User: A glutamate on one of the target's strands has several of a nanobody's side chains gathered around it. Which molecules are these?

The target, a nuclear transport factor 2 domain-containing protein from Agaricineae: MPTRTRQLTSADIGKAKAWVQEMYRMADSNDVRMVPTFIDDNAVLYLSGSQSLTGRLALERLFQWEYGACARINHIIRDISAGQIYVELWVTYQFKNGLQQSFKYVATWHKSPEDQRASRVDLEGDFSQVFQELTTVAGPPPL

The starting nanobody: DVQLQASGGGSVQAGGSLRLSCVASQNIVYKSIRGWYRQVPGSQRERVALIRGEDTNYAGSVEGRFTISRDNAKNSIYLQMNNLKPEDSAVYYCRAFKRKFYWGQGTQVTVSS

In silico complex, binder last:
């Protein structure tokens, strides 16, 4: 596939940043409507390079499961790039059983500047302990 | 655990070039993210260049001057740095992901006026 051929303007960078900030604001409100708002119906999520989940309904089920187990999820954006949207994050999960976990990860959102919704997201991070605790609180993940 | 060995740093005059190499001790999946970061004392590490599969990403301050590349047979990534400026002086770290993130030890780049 070709590399990106269009130079990004300051406006393009600003729009990508705003898109990411609004998406995480909605996600941090435990609002599953972030999925149809920001994610294409046939989008693919890749978790840690090996696991994938396809489609809006599957992603909604995953996020509903996650949100049901948590009192709060909070994403702090550490770095954003435009073009291919790379986001470096510090995330804190406050589970309903009172426990808390924080860690760094990278999200790469595949979205053309012309589109309102992403076609793919890649998550790279060590989600194993969070998945264990979500499972303890809310049962096995809908994967 | 993955061990990353970065090399190729050194001292160069402004306008010069250097090529950094980073060798991983294990195979890294083609679509897993890898890249280069840099740090000056007193600052946080900043992204320089990333590669995942065929996709690349560059910090604006290096775009057009730096090129990231990969040789999967050698478990390696590279950073070609051209037209170096004094503000490029930093310790350069490679990073790779395999179930978690791993960092190399860093290699010093010093660009004199």
């Amino acid at each position: 596939m070709p590399t990106r051929t269009r130079q990004l303007t300051s406006a393009d960078i600003g729009k990508a940043k705003a898109w990411v900030q609004e998406m995480y604001r909605m996600a941090d409100s435990n609002d599953v409507r972030m999925v149809p708002t920001f994610i294409d119906d046939n989008a693919v999520l890749y978790l840690s390079g090996s696991q994938s989940l396809t489609g809006r309904l599957a992603l909604e089920r995953l996020f509903q499961w996650e949100y049901g187990a948590c009192a709060r999820i909070n994403h702090i954006i550490r770095d954003i790039s435009a073009g291919q949207i790379y986001v470096e994050l510090w995330v804190t999960y406050q589970f309903k059983n009172g426990l808390q976990q924080s860690f760094k990860y990278v999200a790469t959102w595949h979205k053309s500047p012309e589109d309102q919704r992403a076609s793919r997201v890649d998550l790279e991070g060590d989600f194993s302990q969070v998945f264990q605790e979500l499972t303890t609180v809310a049962g096995p993940p809908p994967l | 655990d993955v061990q990353l060995q970065a090399s190729g740093g050194g001292s160069v005059q402004a306008g010069g070039s250097l090529r950094l190499s980073c060798v991983a001790s294990q195979n890294i999946v083609y679509k897993s993210i890898r890249g280069w970061y840099r740090q000056v004392p007193g600052s946080q590490r900043e992204r320089v260049a990333l590669i995942r599969g065929e996709d690349t990403n560059y910090a604006g301050s290096v775009e057009g001057r730096f090129t990231i590349s990969r040789d999967n047979a050698k478990n390696s990534i590279y950073l070609q740095m051209n037209n170096l400026k004094p503000e490029d002086s930093a310790v350069y770290y490679c990073r790779a992901f395999k179930r978690k993130f791993y960092w190399g030890q860093g290699t010093q780049v010093t660009v004199s006026s």

Reply: That is the target's Glu124, on a mostly strand-built surface that includes Tyr86, Val106 and Asp122. Numbering runs sequentially along each chain, not by an antibody scheme. Every structure here, and every gain or loss, is computed rather than measured.

User: What do the nanobody replacements Ser32Asn, Ile33Thr and Asp55Val do?

Reply: By the model, they make binding much less likely. Ser32 grazes the target's Glu124, Ile33 lies against Tyr86 and Glu124, and Asp55 hydrogen-bonds to Gln84. The variant has no dependable placement, and no single replacement can be blamed.

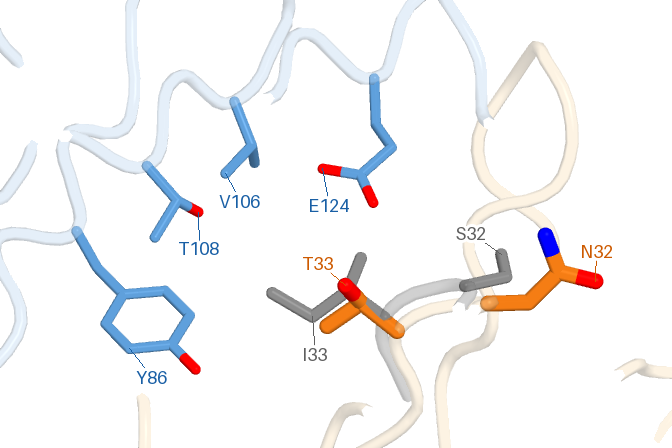
Ile33Thr and Ser32Asn are overlaid on the earlier pose near Tyr86 and Glu124, with old side chains gray, new ones orange and target residues blue. Throughout, dashed lines are the polar contacts of just the one model drawn; some don't hold up in repeat predictions, and the text doesn't count them.

User: And Gly53Ser, Asp55Val and Arg99Gly?

Reply: This variant is less likely to bind, by the model, and its position is uncertain. Valine cannot keep Asp55's hydrogen bond, while Gly53 has no steady contact and Arg99 only brushes the target's Gly125 and Asp126.

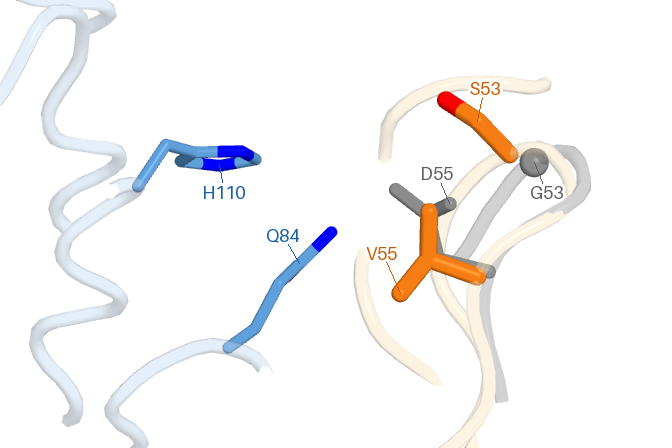
Asp55Val and Gly53Ser are shown with the target's Gln84 and His110.

User: What about Asn57Arg alone?

Reply: The model finds binding far less likely. Asn57, in CDR2, hydrogen-bonds to the target's Ser81. The longer arginine may not fit in these surroundings, though its contacts cannot be read reliably.

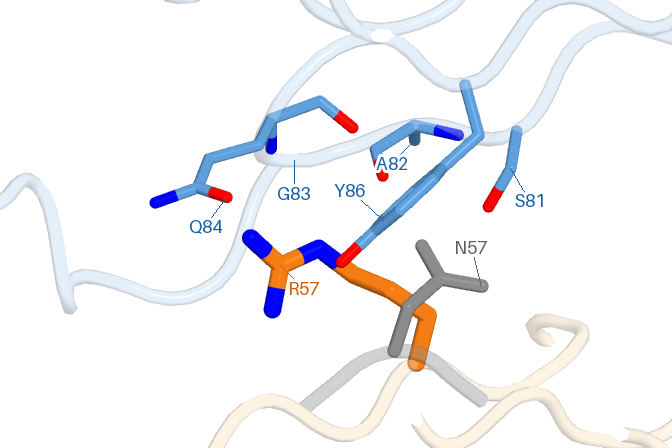
Asn57Arg is shown near the target's Ser81, Gln84 and Tyr86.

User: How do Arg52Phe, Glu54Tyr and Phe97His fare?

Reply: They leave the nanobody much less likely to bind, with no settled pose in the model. Arg52's salt bridge to the target's Glu124 is impossible for phenylalanine, and histidine is more polar than Phe97, which rests on Ser48, Glu124 and Gly125. Glu54 has no steady partner.

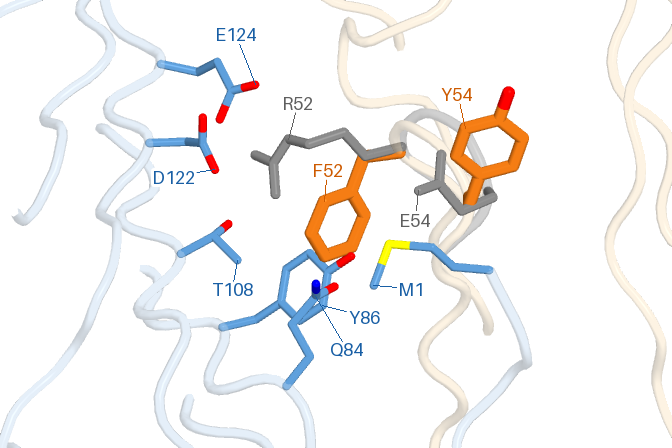
Arg52Phe and Glu54Tyr are overlaid on the earlier pose near the target's Thr108, Asp122 and Glu124.

User: What does Gly53Ser do by itself?

Reply: Binding becomes far less likely, by the model. Contacts do not explain this, since Gly53 has no lasting ones. Perhaps CDR2 needs a backbone shape that glycine adopts more easily.

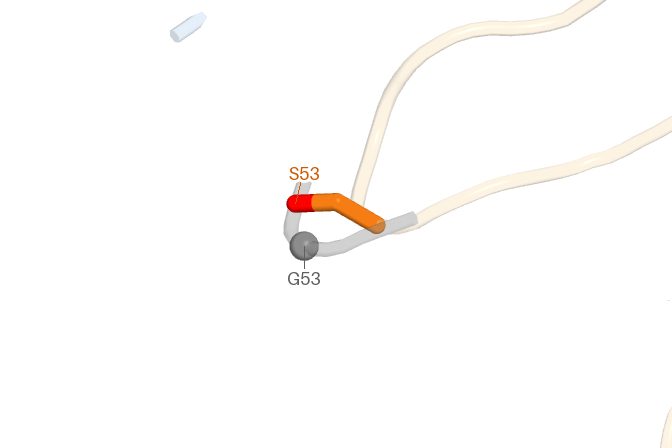
Gly53Ser is shown with no target residue close enough to draw.

User: And Asn57Ile?

Reply: The model rates it much less likely to bind and cannot place it firmly. Isoleucine's side chain cannot reproduce Asn57's hydrogen bond to the target's Ser81, although round three suggests that polarity alone is not enough.

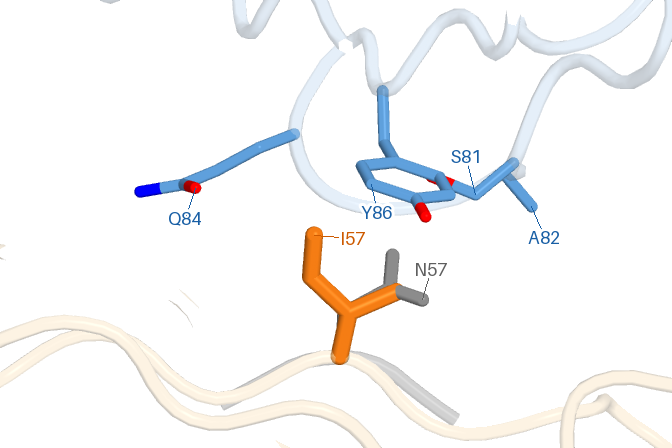
Asn57Ile is shown near the target's Ser81, Ala82 and Tyr86.

User: What happens with Arg52Leu?

Reply: Predicted binding is far less likely. Arg52 hydrogen-bonds to the target's Thr108, lies against Asp122 and pairs with Glu124. Leucine brings neither charge nor hydrogen bonding to this acidic patch, plausibly why no clear pose emerges.

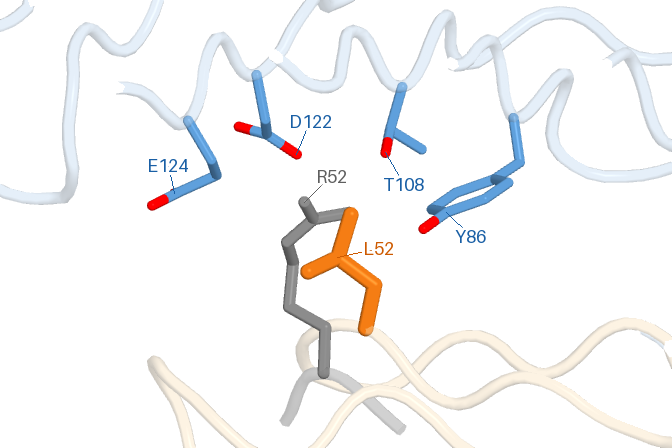
Arg52Leu is shown near the target's Thr108, Asp122 and Glu124.

User: And Phe101Ser, in CDR3?

Reply: By the model, this nanobody is much less likely to bind. Phe101 covers the target's Val106 and Glu124, and a small, polar serine probably leaves that surface exposed. The working design remains the starting sequence.

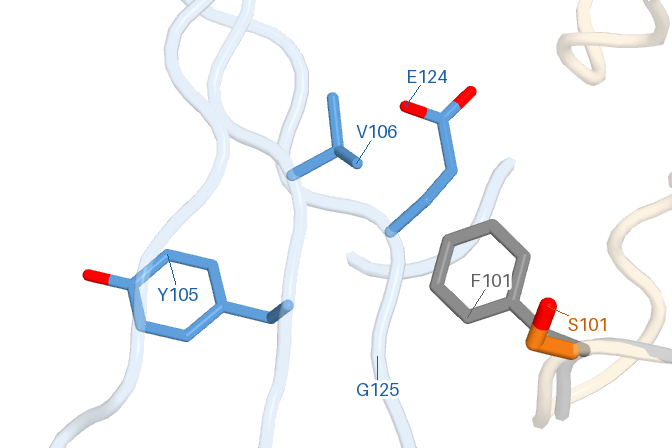
Phe101Ser is overlaid on the earlier pose near the target's Val106 and Glu124.

User: What about Ile33Thr, Asn57Arg and Phe97Ile together?

Reply: This combination is more likely to bind, by the model, and becomes the working design. Thr33 gives up isoleucine's packing but keeps the backbone hydrogen bond to the target's Glu124 and adds one from its hydroxyl. Arg57 bonds to Ser81 and to the backbone of Ser81, Ala82 and Gln84, while leaning on Tyr86. Ile97 sits against Val106 and Glu124.

Elsewhere, the nanobody's Arg99 gains a backbone hydrogen bond with Asp126, Phe101 shifts from Glu124 toward Lys104, and Arg52 leaves Thr108 and nears the like-charged Arg120. Since Asn57Arg alone is unfavorable, its effect seems to depend on its companions, and no one replacement earns the credit.

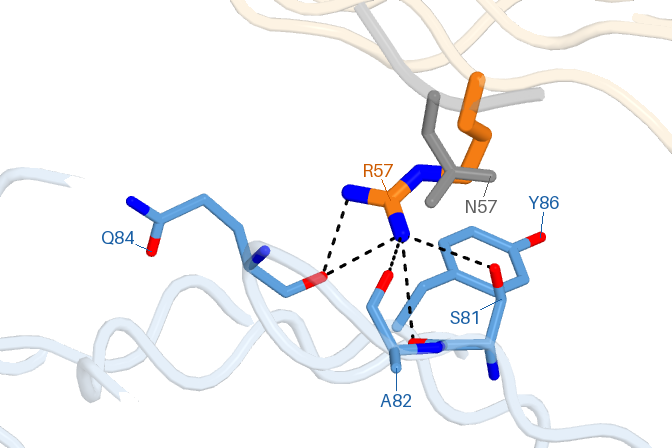
Asn57Arg is shown with the target's Ser81, Ala82, Gln84 and Tyr86.

User: What does Asp55Val do on this background?

Reply: It makes binding much less likely in the model, leaving the placement unresolved. Asp55 now only skims the target's Gln84, so its contacts hardly account for the drop.

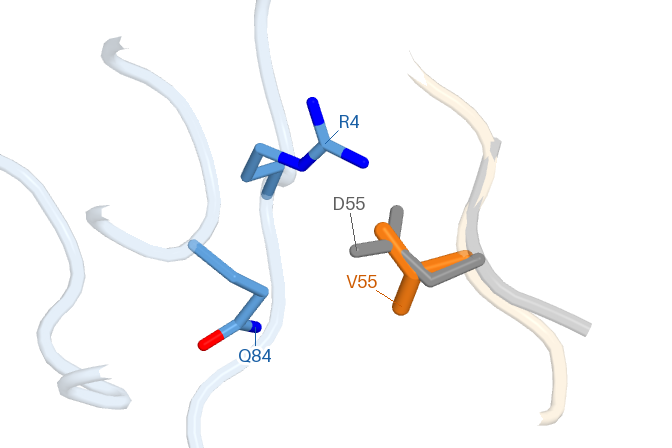
Asp55Val is overlaid on the earlier pose near the target's Arg4 and Gln84.

User: And Arg99Gly alone?

Reply: The model makes this version more likely to bind, so it is the new working design. Arg99's packing and salt bridge with the target's Asp126 disappear, but the hydrogen bond between their backbones stays. Glycine may let CDR3 settle more comfortably around that bond; the contacts alone do not show why.

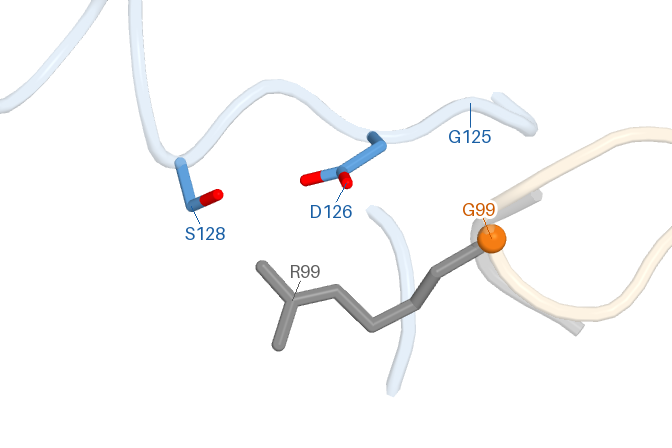
Arg99Gly is shown near the target's Gly125, Asp126 and Ser128.

User: With Gly99 in place, how does Asp55Val fare?

Reply: It is less likely to bind, by the model. Asp55 has no steady contact here, and valine just grazes the target's Gln84. The nanobody's Arg57 loses its bond to Ser81's backbone, though Arg95 escapes the like charge of Lys104. Aspartate may help indirectly, by shaping CDR2.

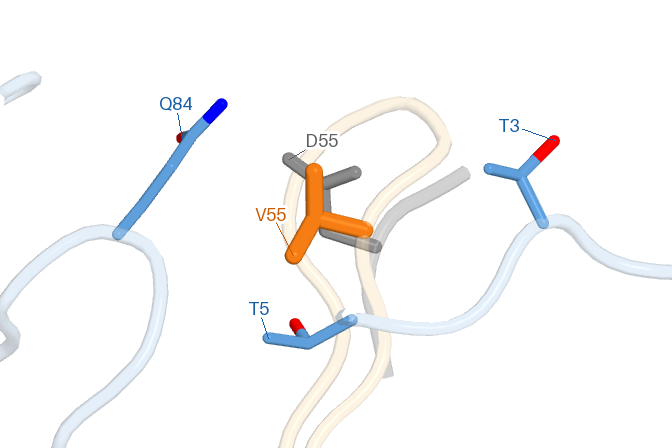
Asp55Val is shown near the target's Thr3, Thr5 and Gln84.

User: What about Arg57Leu, Lys100Glu and Phe101Leu?

Reply: Binding is far less likely, by the model, which offers no trustworthy arrangement. Leucine cannot supply Arg57's hydrogen bonds. Glu100 puts a negative charge where lysine brushes the target's Asp126, and Leu101 offers less surface to Lys104, Tyr105 and Val106. Any of these could contribute.

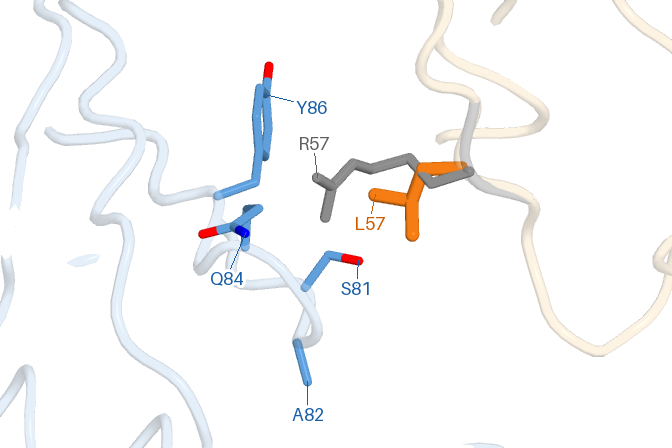
Arg57Leu is overlaid on the earlier pose near the target's Ser81, Gln84 and Tyr86.

User: And Lys31Arg, Arg52Val and Phe101Tyr?

Reply: The model judges the trio much less likely to bind, with no firm pose. Lys31 only grazes the target's Glu124, and Tyr101 keeps a ring. Losing Arg52's salt bridges to Asp122 and Glu124 is a plausible cause, given round seven, but is not isolated.

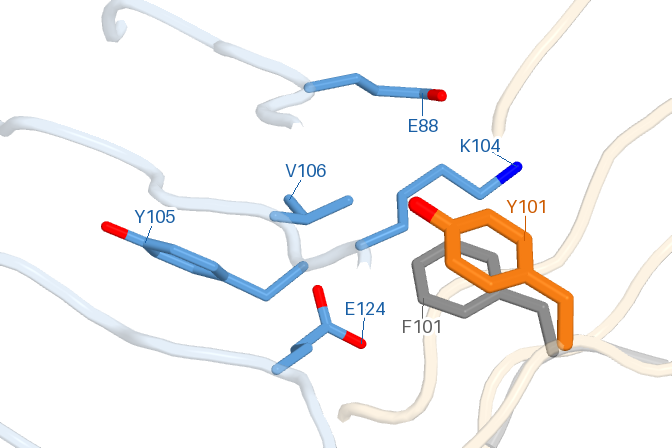
Phe101Tyr is overlaid on the earlier pose near the target's Lys104, Tyr105 and Val106.

User: How about Lys31Arg, Arg95Phe and Ile97Tyr?

Reply: These make predicted binding far less likely, and the placement is doubtful. Phenylalanine cannot keep Arg95's salt bridge to the target's Glu88 or its hydrogen bond to Tyr86. Tyrosine may also crowd Ile97's spot against Val106.

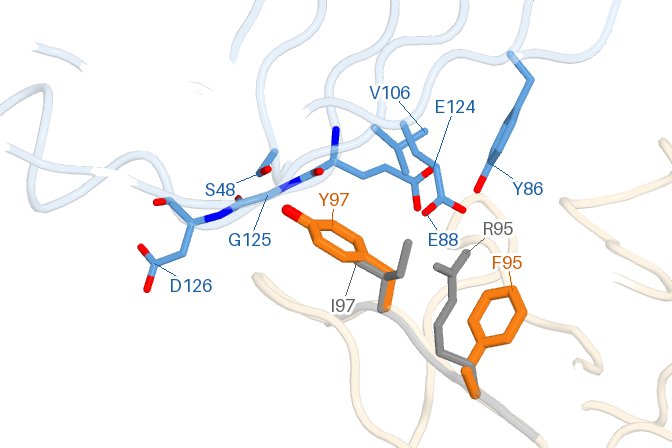
Ile97Tyr and Arg95Phe are overlaid on the earlier pose near the target's Tyr86, Glu88 and Val106.

User: What do Thr33Val, Arg95Leu and Gly99Asp do?

Reply: By the model, the result is much less likely to bind and has no reliable pose. Valine lacks the hydroxyl Thr33 offers the target's Glu124, leucine cannot pair with Glu88, and Asp99 could repel Asp126. Their shares cannot be separated.

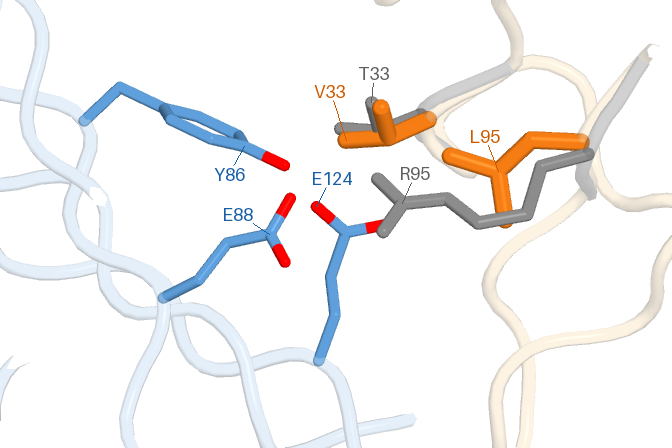
Thr33Val and Arg95Leu are overlaid on the earlier pose near the target's Tyr86, Glu88 and Glu124.

User: And Arg57Gln, Ile97Arg and Gly99Ser?

Reply: The model makes binding far less likely and leaves the orientation unclear. Glutamine may fall short of the target backbone that Arg57 reaches, Arg97 brings charge beside the target's nonpolar Val106, and Ser99 restricts the loop more than glycine.

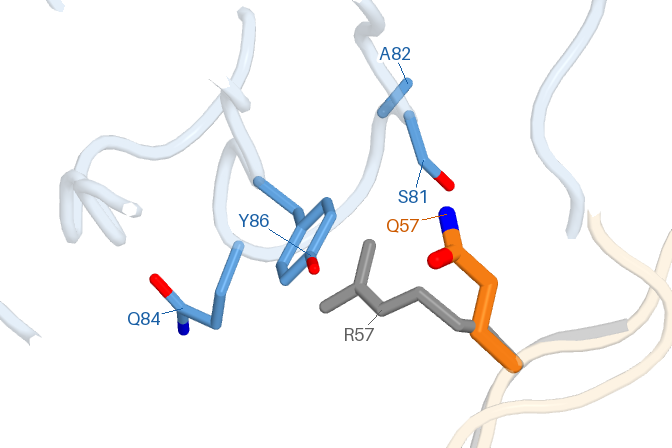
Arg57Gln is overlaid on the earlier pose near the target's Ser81, Ala82 and Gln84.

User: Which design comes out best overall?

Reply: The one carrying Ile33Thr, Asn57Arg, Phe97Ile and Arg99Gly. By the model, it is much more likely to bind than the start, with moderate confidence in its interface.

Its sequence: DVQLQASGGGSVQAGGSLRLSCVASQNIVYKSTRGWYRQVPGSQRERVALIRGEDTRYAGSVEGRFTISRDNAKNSIYLQMNNLKPEDSAVYYCRAIKGKFYWGQGTQVTVSS

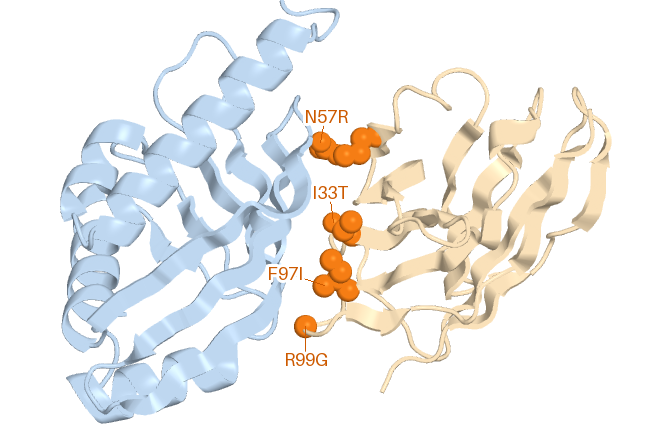
The final complex shows the target in pale blue, the nanobody in pale orange and the changed side chains as orange spheres.

User: So what does this target want from a binder?

Reply: The predictions favor positive and polar partners for its acidic residues: the nanobody's Arg52 for Asp122 and Glu124, Thr33 for Glu124, Arg95 and Tyr37 for Glu88, and Arg47 for Asp79. The last two nanobody positions are never varied, and Arg95 only in combinations. Nonpolar cover comes from Leu50 on the target's Tyr86 and from Ile97 and Phe101 around Val106. Arg57 suits the backbone from Ser81 to Gln84, but is favored only alongside Thr33 and Ile97. At position 99, glycine is preferred to arginine, keeping the backbone bond to Asp126.

The predictions argue against making Arg52 hydrophobic or Phe101 small and polar, and against serine at 53 or valine at 55, even though Gly53 and Asp55 have little direct hold on the target.